# Redesigning a minibinder for a Streptomyces cupin

The target is a cupin domain-containing protein from Streptomyces, and the sequence used here may be just one domain of it.

The binding site runs from a strand carrying the target's Phe22, Arg24 and Leu26, past Val36 and Thr48, to its loop from Pro61 to Gln67 and the nearby Val81, Glu102 and His104. The binder is a 67-residue miniprotein with two helices and a short N-terminal loop.

Target sequence: MTASADGPAARARRAAGPVRKFGRPLAEGVTLNDLVLPRAIGKDMPFTLNTAVVEAGAELPLHSHPQHEIWVVSTGRGVLVRGEETFPIGEGDVVLFESGIEHHLTNTGADELRLVSVYWGDTC

Starting binder: SKKFSRKEKIEEYKKYLPELEELLEEFEEILSKSEDEELKEFLKAQIKIIKADIAYTKEQIEKLEKQ

Predicted complex (target, then binder):
């Protein structure tokens, strides 16, 4: 008998583990990790959750999209352009991007800049 | 404070667009090979979003080029 046959205990153990993530390059020195959210609650999740890693000196190019987005900076610091505003961001900061707002990020620190991104809303 | 000219915005968006297009290709490839239903559903949702973002980005470039 192999451990691959699922019983209730095996299914329970997998459900308790960390959320699976799916890492991708997004720009030079920028990695996005898409988080595969479980459907165990019986609904589609109304948002997408990512983490991003920006290497020292790297930039996330200026862009915009129809979704709303929140960033939570978990480590590091940088300079954010949001629409017509330019300001520093760092650990613990929370930033909102309403639909269509242009944004650009530079990692001005010596270490990785890490953030959690939540975005939601109409794709059109 | 940093400010992007129209020409610079076009350059920035054109750096971003190919990354989205590469991501789309890779997600579609993974979707086509996967037997994991949870991953497949996730990828289908993400592919829809990526396609919308590509279209939106192209539209912004076109608008900026016509100004």
């Amino acid at each position: 008998m192999t451990a691959s046959a699922d019983g209730p205990a095996a299914r329970a153990r997998r459900a308790a583990g960390p959320v699976r993530k799916f890492g991708r390059p997004l720009a030079e020195g920028v990695t996005l990790n898409d988080l595969v959210l479980p459907r165990a609650i019986g609904k589609d999740m109304p948002f997408t959750l990512n983490t991003a890693v920006v290497e020292a000196g790297a930039e996330l190019p200026l862009h915009s999209h129809p979704q709303h987005e929140i960033w939570v900076v978990s480590t590091g610091r940088g300079v954010l352009v949001r629409g017509e505003e330019t300001f520093p961001i760092g650990e613990g900061d929370v930033v909102l991007f309403e639909s269509g707002i242009e944004h650009h990020l530079t990692n001005t620190g010596a270490d990785e800049l890490r953030l959690v991104s939540v975005y939601w809303g109409d794709t059109c | 404070s940093k400010k992007f000219s129209r020409k610079e915005k076009i350059e920035e968006y054109k750096k971003y667009l190919p990354e989205l297009e590469e991501l789309l290709e890779e997600f579609e490839e993974i979707l086509s090979k996967s037997e994991d239903e949870e991953l497949k559903e996730f990828l289908k949702a993400q592919i829809k979003i990526i396609k919308a973002d590509i279209a939106y980005t192209k539209e912004q470039i076109e608008k900026l080029e016509k100004q």

All structures and outcomes here are computed by a structure prediction model, so real binding may differ. Each step makes replacements in the best binder so far, called the reference.

## Glu12Val

On the binder's first helix, Glu12 rests against target Leu62 and hydrogen-bonds to its backbone, close to the like-charged target Glu59. Would valine be expected to raise or lower binding?

Lower it, most likely, and by a lot. The model finds no convincing placement for the binder. Valine cannot make that hydrogen bond and suits helices poorly, which may outweigh any relief from charge repulsion.

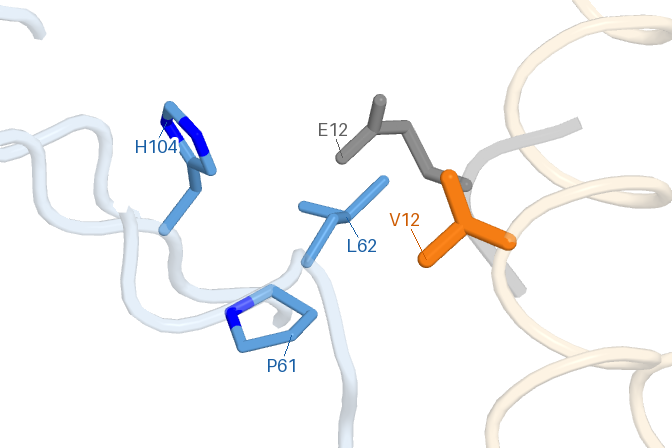
Glu12Val near target Pro61, Leu62 and His104, with the old side chain gray, the new one orange and target residues blue. Dashes in these pictures mark polar contacts in a single prediction; some don't hold up in repeat predictions, and the text doesn't count them.

## Ser1Met/Lys9Ile/Glu12Lys/Tyr13Lys

Binder Ser1 touches target Thr86, and Lys9 forms a salt bridge with target Glu102. Glu12 and Tyr13 both meet target Leu62, with the tyrosine also hydrogen-bonding to target Ser64 and Glu102. How would these replacements change predicted engagement?

They weaken it sharply, leaving no reliable pose. Disturbing several neighboring polar contacts at once is a plausible cause.

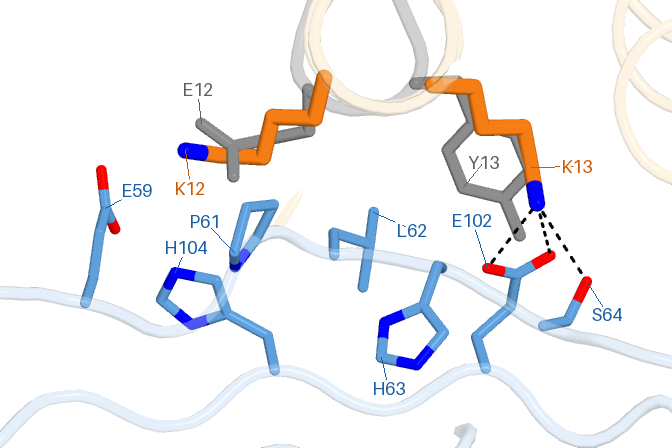
Tyr13Lys and Glu12Lys beside target Leu62, Ser64 and Glu102.

## Asp53Asn

On the binder's second helix, Asp53 hydrogen-bonds to target Gln67. Is asparagine a predicted upgrade?

Yes, and it becomes the reference. Asn53 keeps the hydrogen bond, while binder Glu41 gains contact with target Arg39. A neutral amide may be easier to tuck into the interface than a carboxylate, which is costly to pull out of water.

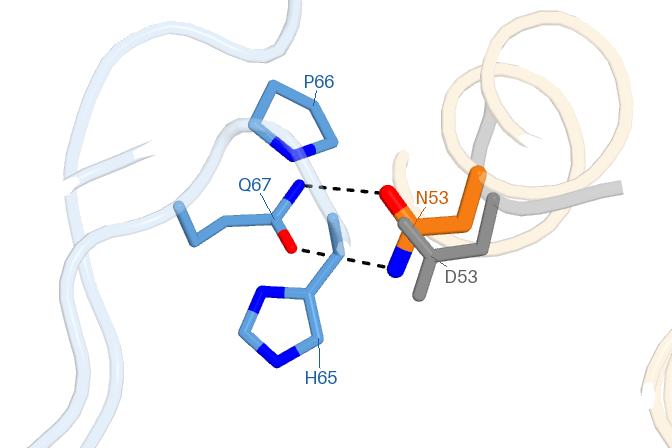
Asp53Asn with target His65, Pro66 and Gln67.

## Tyr13Trp/Glu19Asp/Leu39Val

Binder Tyr13 nestles against target Leu62, His63 and Glu102. Glu19 touches target Leu26, and Leu39 grazes target Arg20 and Val36. Does this trio weaken binding in the model?

Yes, severely, and the binder's position becomes uncertain. Tryptophan may be too bulky here, though aspartate and valine are also poorer helix formers than the residues they replace.

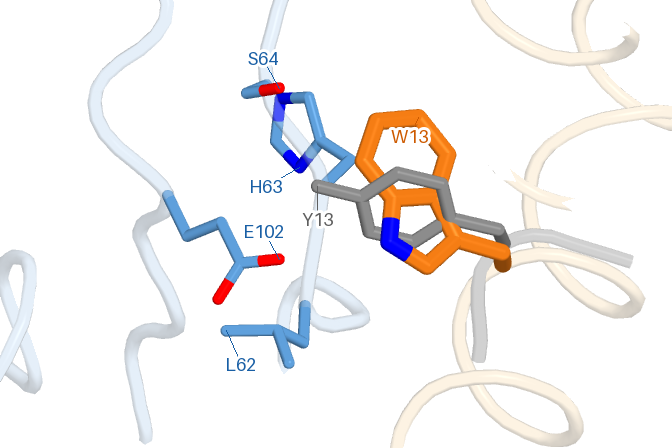
Tyr13Trp among target Leu62, His63, Ser64 and Glu102.

## Tyr13His/Phe42Met/Gln60Val

Besides the binder's Tyr13, which bonds to target Ser64 and Glu102, this step changes Phe42, lying across target Asp34, Leu35 and Val36, and Gln60, just brushing target Ser64. Is the variant predicted to be a stronger binder?

No, a much weaker one. Without a trustworthy pose, there are no contacts to show which replacement is responsible.

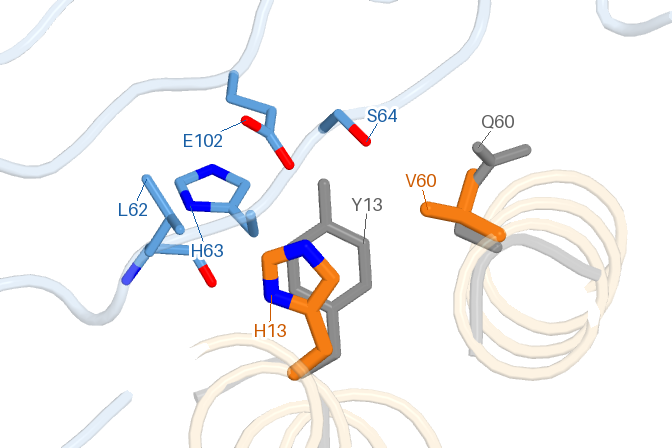
Tyr13His and Gln60Val, overlaid on the reference pose, near target Leu62, His63, Ser64 and Glu102.

## Lys2Leu/Tyr16Arg/Ala45Leu/Thr57Ser

Binder Lys2 pairs with target Glu59, touches target Val81 and His104, and makes a backbone hydrogen bond to target Thr86. Tyr16 meets target His63, Ala45 has no steady partner, and Thr57 skims target Ser64. What's the computed verdict?

Unfavorable: weaker binding. Leu2 keeps only the Val81 contact, Arg16 and Leu45 hardly reach the target, and Ser57 loses touch. Binder Glu12 also loses its hydrogen bond. Together, these changes probably loosen the N-terminal loop and first helix.

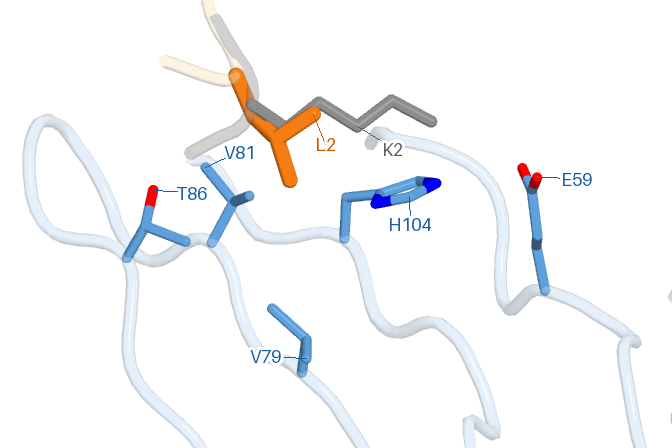
Lys2Leu with target Glu59, Val81, Thr86 and His104.

## Glu12Phe/Tyr13Lys/Asn53Asp

The binder's Glu12, Tyr13 and Asn53 hydrogen-bond to the target's loop at Leu62, Ser64 and Gln67, respectively. Would replacing them be expected to raise or lower binding?

Most likely lower it, by a wide margin. Phe12 spreads over target Glu59, Pro61, Leu62 and His104, and Lys13 bonds to target Ser64 and Glu102. However, the backbone hydrogen bond at 12 and the ring at 13 are gone, and Asp53 undoes the earlier gain. These losses may outweigh the new contacts.

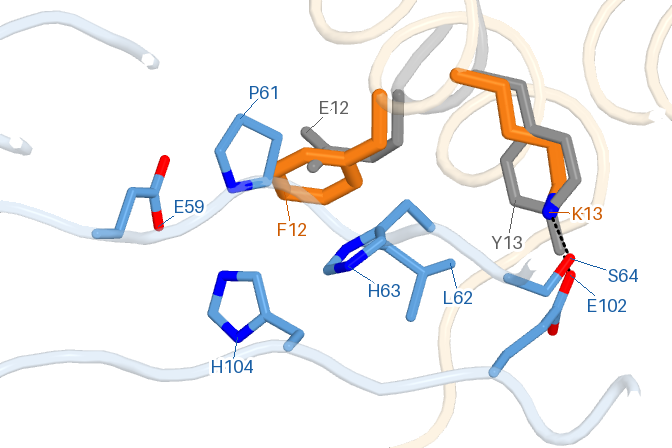
Tyr13Lys and Glu12Phe with target Pro61, Leu62, Ser64, Glu102 and His104.

## Lys2Tyr/Glu26Asn/Tyr56Lys

Binder Lys2 forms its salt bridge with target Glu59, Glu26 has no lasting contact, and Tyr56 covers target Ser64, His65 and Pro66. How would this set change modelled engagement?

It weakens it greatly, and no dependable pose emerges. Losing both the charge at 2 and the flat ring at 56 could explain this.

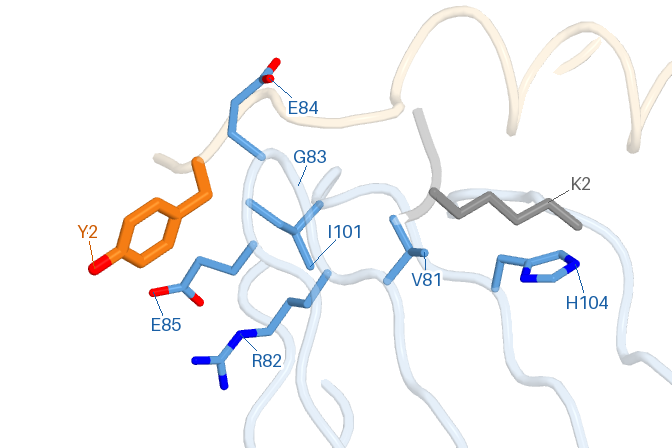
Lys2Tyr, overlaid on the reference pose, near target Val81, Glu84 and His104.

## Tyr13His/Glu19Arg/Ala45Arg

Binder Tyr13 sits against the target's Leu62 loop, Glu19 touches target Leu26, and Ala45 has no regular contact. Is this combination an upgrade in the model?

Yes, and all of it carries forward. His13 stays against target Leu62, His63 and Glu102, and Arg19 still meets Leu26. Arg45 hydrogen-bonds to target Thr48 and the backbone of target Met45 and Phe47. Arginine's reach and many donor groups make it a likely contributor, though it isn't tested alone. Tyr13His can evidently be tolerated, despite its earlier showing.

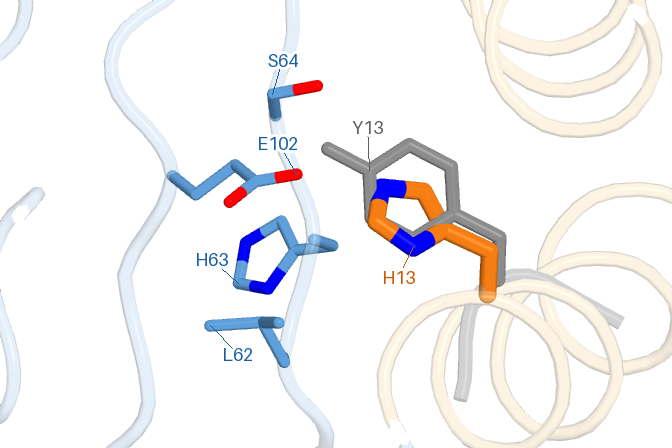
Tyr13His with target Leu62, His63, Ser64 and Glu102.

## Lys48Arg

Lys48, on the binder's second helix, makes no consistent target contact. Does arginine weaken predicted binding?

No, binding looks unaffected, and the reference stays. Arg48 finds no partner either, so trading one positive charge for another presumably matters little.

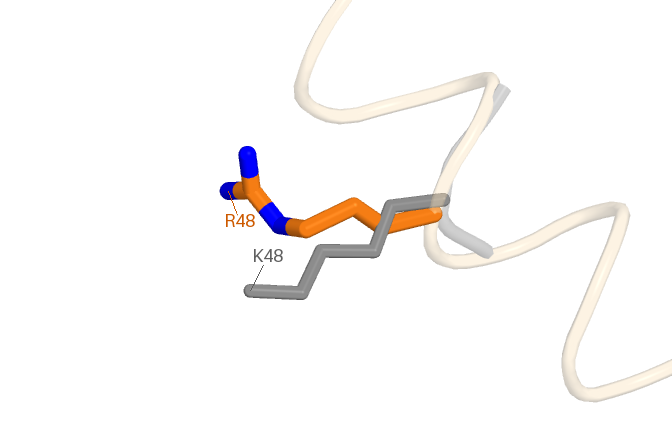
Lys48Arg, with no target residue close enough to draw.

## Glu38Asp

Binder Glu38 forms a salt bridge with target Arg20 and leans on target Pro38. Is the aspartate variant expected to bind more strongly?

No, about as well, so it is set aside. The shorter Asp38 gives up the salt bridge but hydrogen-bonds to the backbone of target Arg39, apparently an even trade.

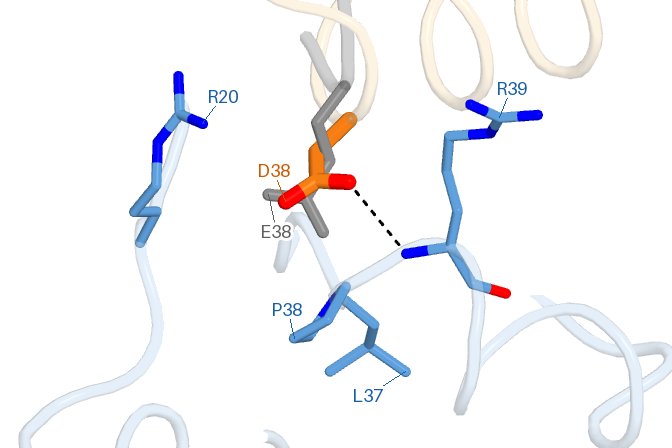
Glu38Asp with target Arg20, Leu37, Pro38 and Arg39.

## Tyr16His/Leu23Phe/Leu39Phe/Phe42Met

Binder Tyr16 touches target Leu26 and His63, and Leu23 meets target Arg24. Leu39 only skims target Arg20 and Val36, while Phe42 lies over target Asp34 through Val36. What's the predicted verdict?

Favorable: stronger binding, and a new reference. Phe23 spans target Arg24, Pro25 and Leu26, Phe39 and Met42 both reach target Phe22 and Val36, and His16 keeps target His63. Fuller coverage of nonpolar surface probably helps, with flexible methionine perhaps accommodating the neighboring ring. Binder Glu12 loses its hydrogen bond, so that bond is dispensable in this setting.

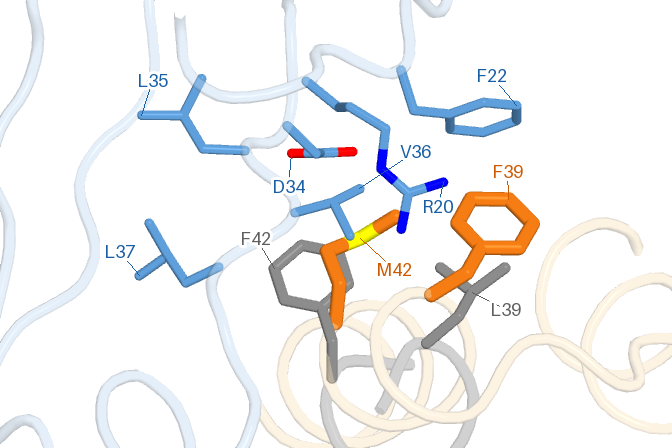
Phe42Met and Leu39Phe with target Phe22, Asp34, Leu35 and Val36.

## Lys9Ile/Glu38Asn/Phe39Pro/Arg45Lys

Binder Lys9 now pairs with target Glu84 and Glu102, and Glu38 with target Arg20. Phe39 contacts target Phe22 and Val36, and Arg45 bonds to target Gly42, Met45, Phe47 and Thr48. Would these replacements be expected to raise or lower binding?

Lower it, most likely, and steeply. The binder shifts, the salt bridges at 9 and 38 vanish, Pro39 scarcely touches the target, and Lys45 keeps only the bonds to Met45 and Phe47. Proline may also distort the second helix.

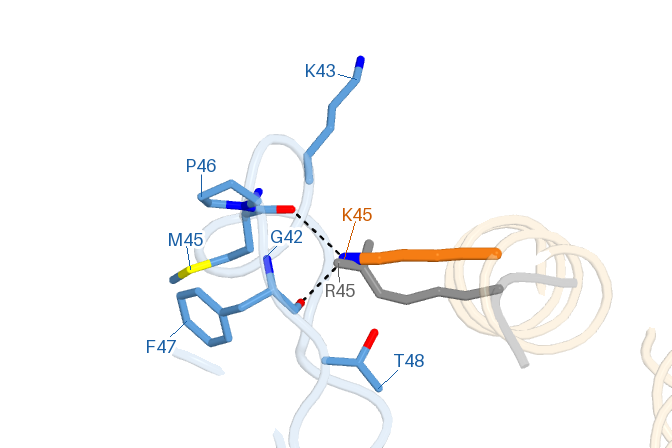
Arg45Lys with target Gly42, Met45, Phe47 and Thr48.

## His16Tyr/Glu38Ile/Thr57Ser

Binder His16 rests on target His63, Glu38 pairs with target Arg20, and Thr57 lightly touches target Ser64. How would this change computed engagement?

It weakens it. Tyr16 meets target Leu26 instead of His63, Ile38 touches target Val36 without a salt bridge, and Ser57 has no steady contact. Unlike aspartate, isoleucine offers no compensating hydrogen bond, which may be part of the cost.

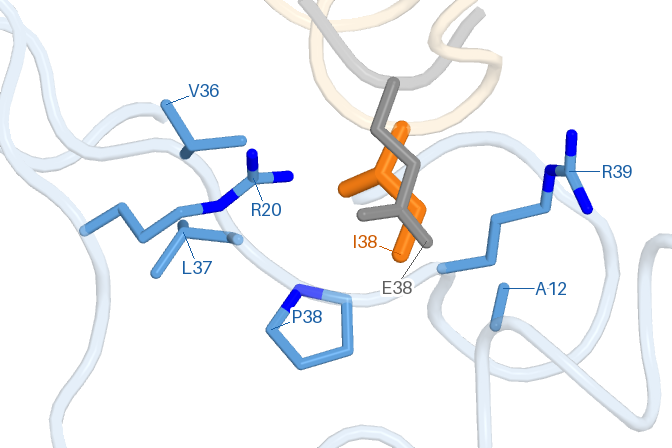
Glu38Ile with target Arg20, Val36, Pro38 and Arg39.

## Phe4Tyr/Lys9Asn/Leu64Phe

Binder Phe4 sits among target Leu62, Val81 and His104. Lys9 bridges target Glu84 and Glu102, and Leu64 grazes the latter. Is this set a predicted upgrade?

No, it's a downgrade. Tyr4 hydrogen-bonds to His104 but leaves Val81, Asn9 offers only a hydrogen bond to Glu102, and Phe64 remains peripheral. The acidic patch probably prefers a positive partner.

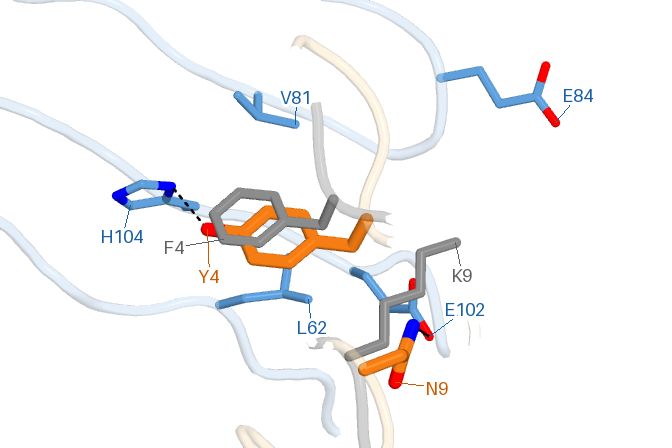
Phe4Tyr and Lys9Asn with target Leu62, Val81, Glu84, Glu102 and His104.

## Glu38Asp/Lys48Arg/Ile50His

Binder Glu38 pairs with target Arg20, while Lys48 and Ile50 only brush target Thr123 and Arg24, respectively. Do these replacements weaken modelled binding?

No, they strengthen it and join the reference. His50 hydrogen-bonds to target Arg24, Asp38 bonds to the backbone of target Arg39, and Arg48 stays marginal. The replacements at 38 and 48 were each neutral in an earlier reference, which points toward His50 without proving it.

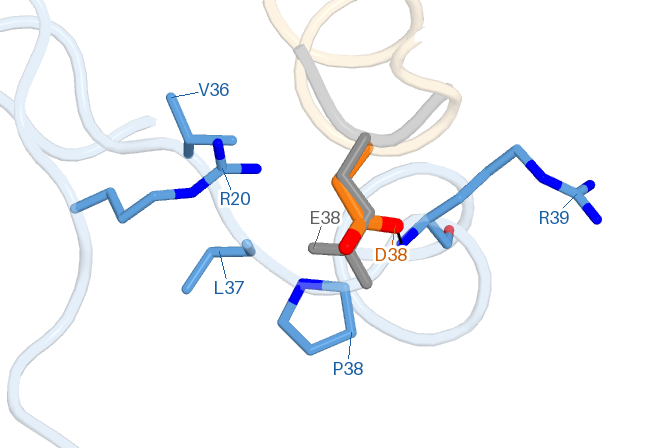
Glu38Asp with target Arg20, Val36, Leu37, Pro38 and Arg39.

## Lys2Arg/Asn53Gln/Leu64Lys

Binder Lys2 contacts target Glu59, Val81, Thr86 and His104. Asn53 bonds to target Gln67, and Leu64 skims target Glu102. Is this variant predicted to bind more strongly?

No, about equally, so the reference holds. Arg2 loses Glu59 and His104, but Lys64 gains a salt bridge to Glu102. Gln53 keeps the Gln67 bond and touches target His65. Gains and losses seem to cancel.

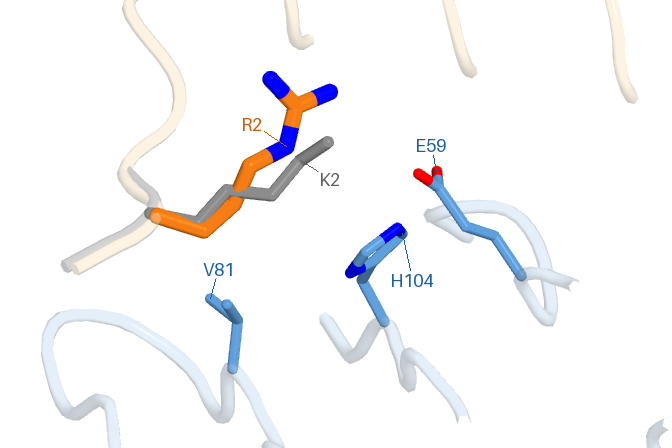
Lys2Arg with target Glu59, Val81 and His104.

## Glu12Ile/Arg19Lys/Glu26Thr/Tyr56Phe

Binder Glu12 touches target Leu62, and Arg19 hydrogen-bonds to the backbone of target Leu26. Glu26 grazes target Phe22, and Tyr56 covers target Ser64 through Pro66. What's the model's verdict?

Unfavorable: weaker binding. Ile12 and Phe56 preserve their contacts, but Lys19 and Thr26 have no steady partners, and binder Lys2 slips from target Val81, Thr86 and His104. Losing arginine's hold on the backbone may contribute.

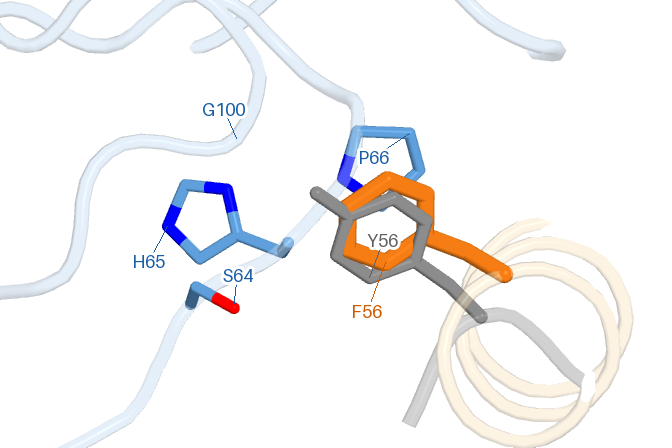
Tyr56Phe with target Ser64, His65, Pro66 and Gly100.

## What this target wants

The best design combines Tyr13His/Tyr16His/Glu19Arg/Leu23Phe with Glu38Asp/Leu39Phe/Phe42Met/Ala45Arg/Lys48Arg/Ile50His/Asp53Asn. Its predicted binding is far better than the starting binder's, with a confidently modelled interface.

Final binder: SKKFSRKEKIEEHKKHLPRLEEFLEEFEEILSKSEDEDFKEMLKRQIRIHKANIAYTKEQIEKLEKQ

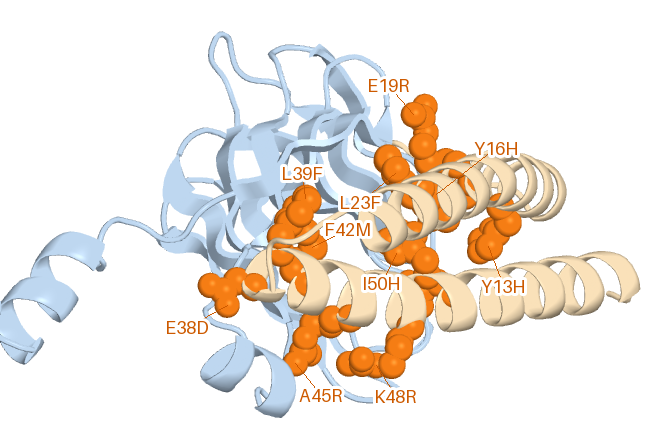
The final complex, with the target pale blue, the binder pale orange and side chains that differ from the start as orange spheres.

Most replacements came in groups, so individual preferences are inferences. At the binder's N-terminal end, the predictions favor positive charges at 2 and 9 facing target Glu59, Glu84 and Glu102, and phenylalanine at 4 against target Leu62 and Val81. Along the target's loop from Leu62 to Gln67, they favor glutamate at 12, histidines at 13 and 16, a neutral amide at 53 and an aromatic ring at 56.

Over the target's Phe22 strand and Val36, they favor large nonpolar side chains at binder positions 23, 27, 39 and 42. Around these go hydrogen-bonding residues: arginines at 19 and 45 and an acid at 38 to engage target backbone, and histidine at 50 facing target Arg24.

The predictions argue against nonpolar residues at binder position 12, lysine or tryptophan at 13, an uncharged residue at 2 or 9, proline at 39 and a negative charge at 53.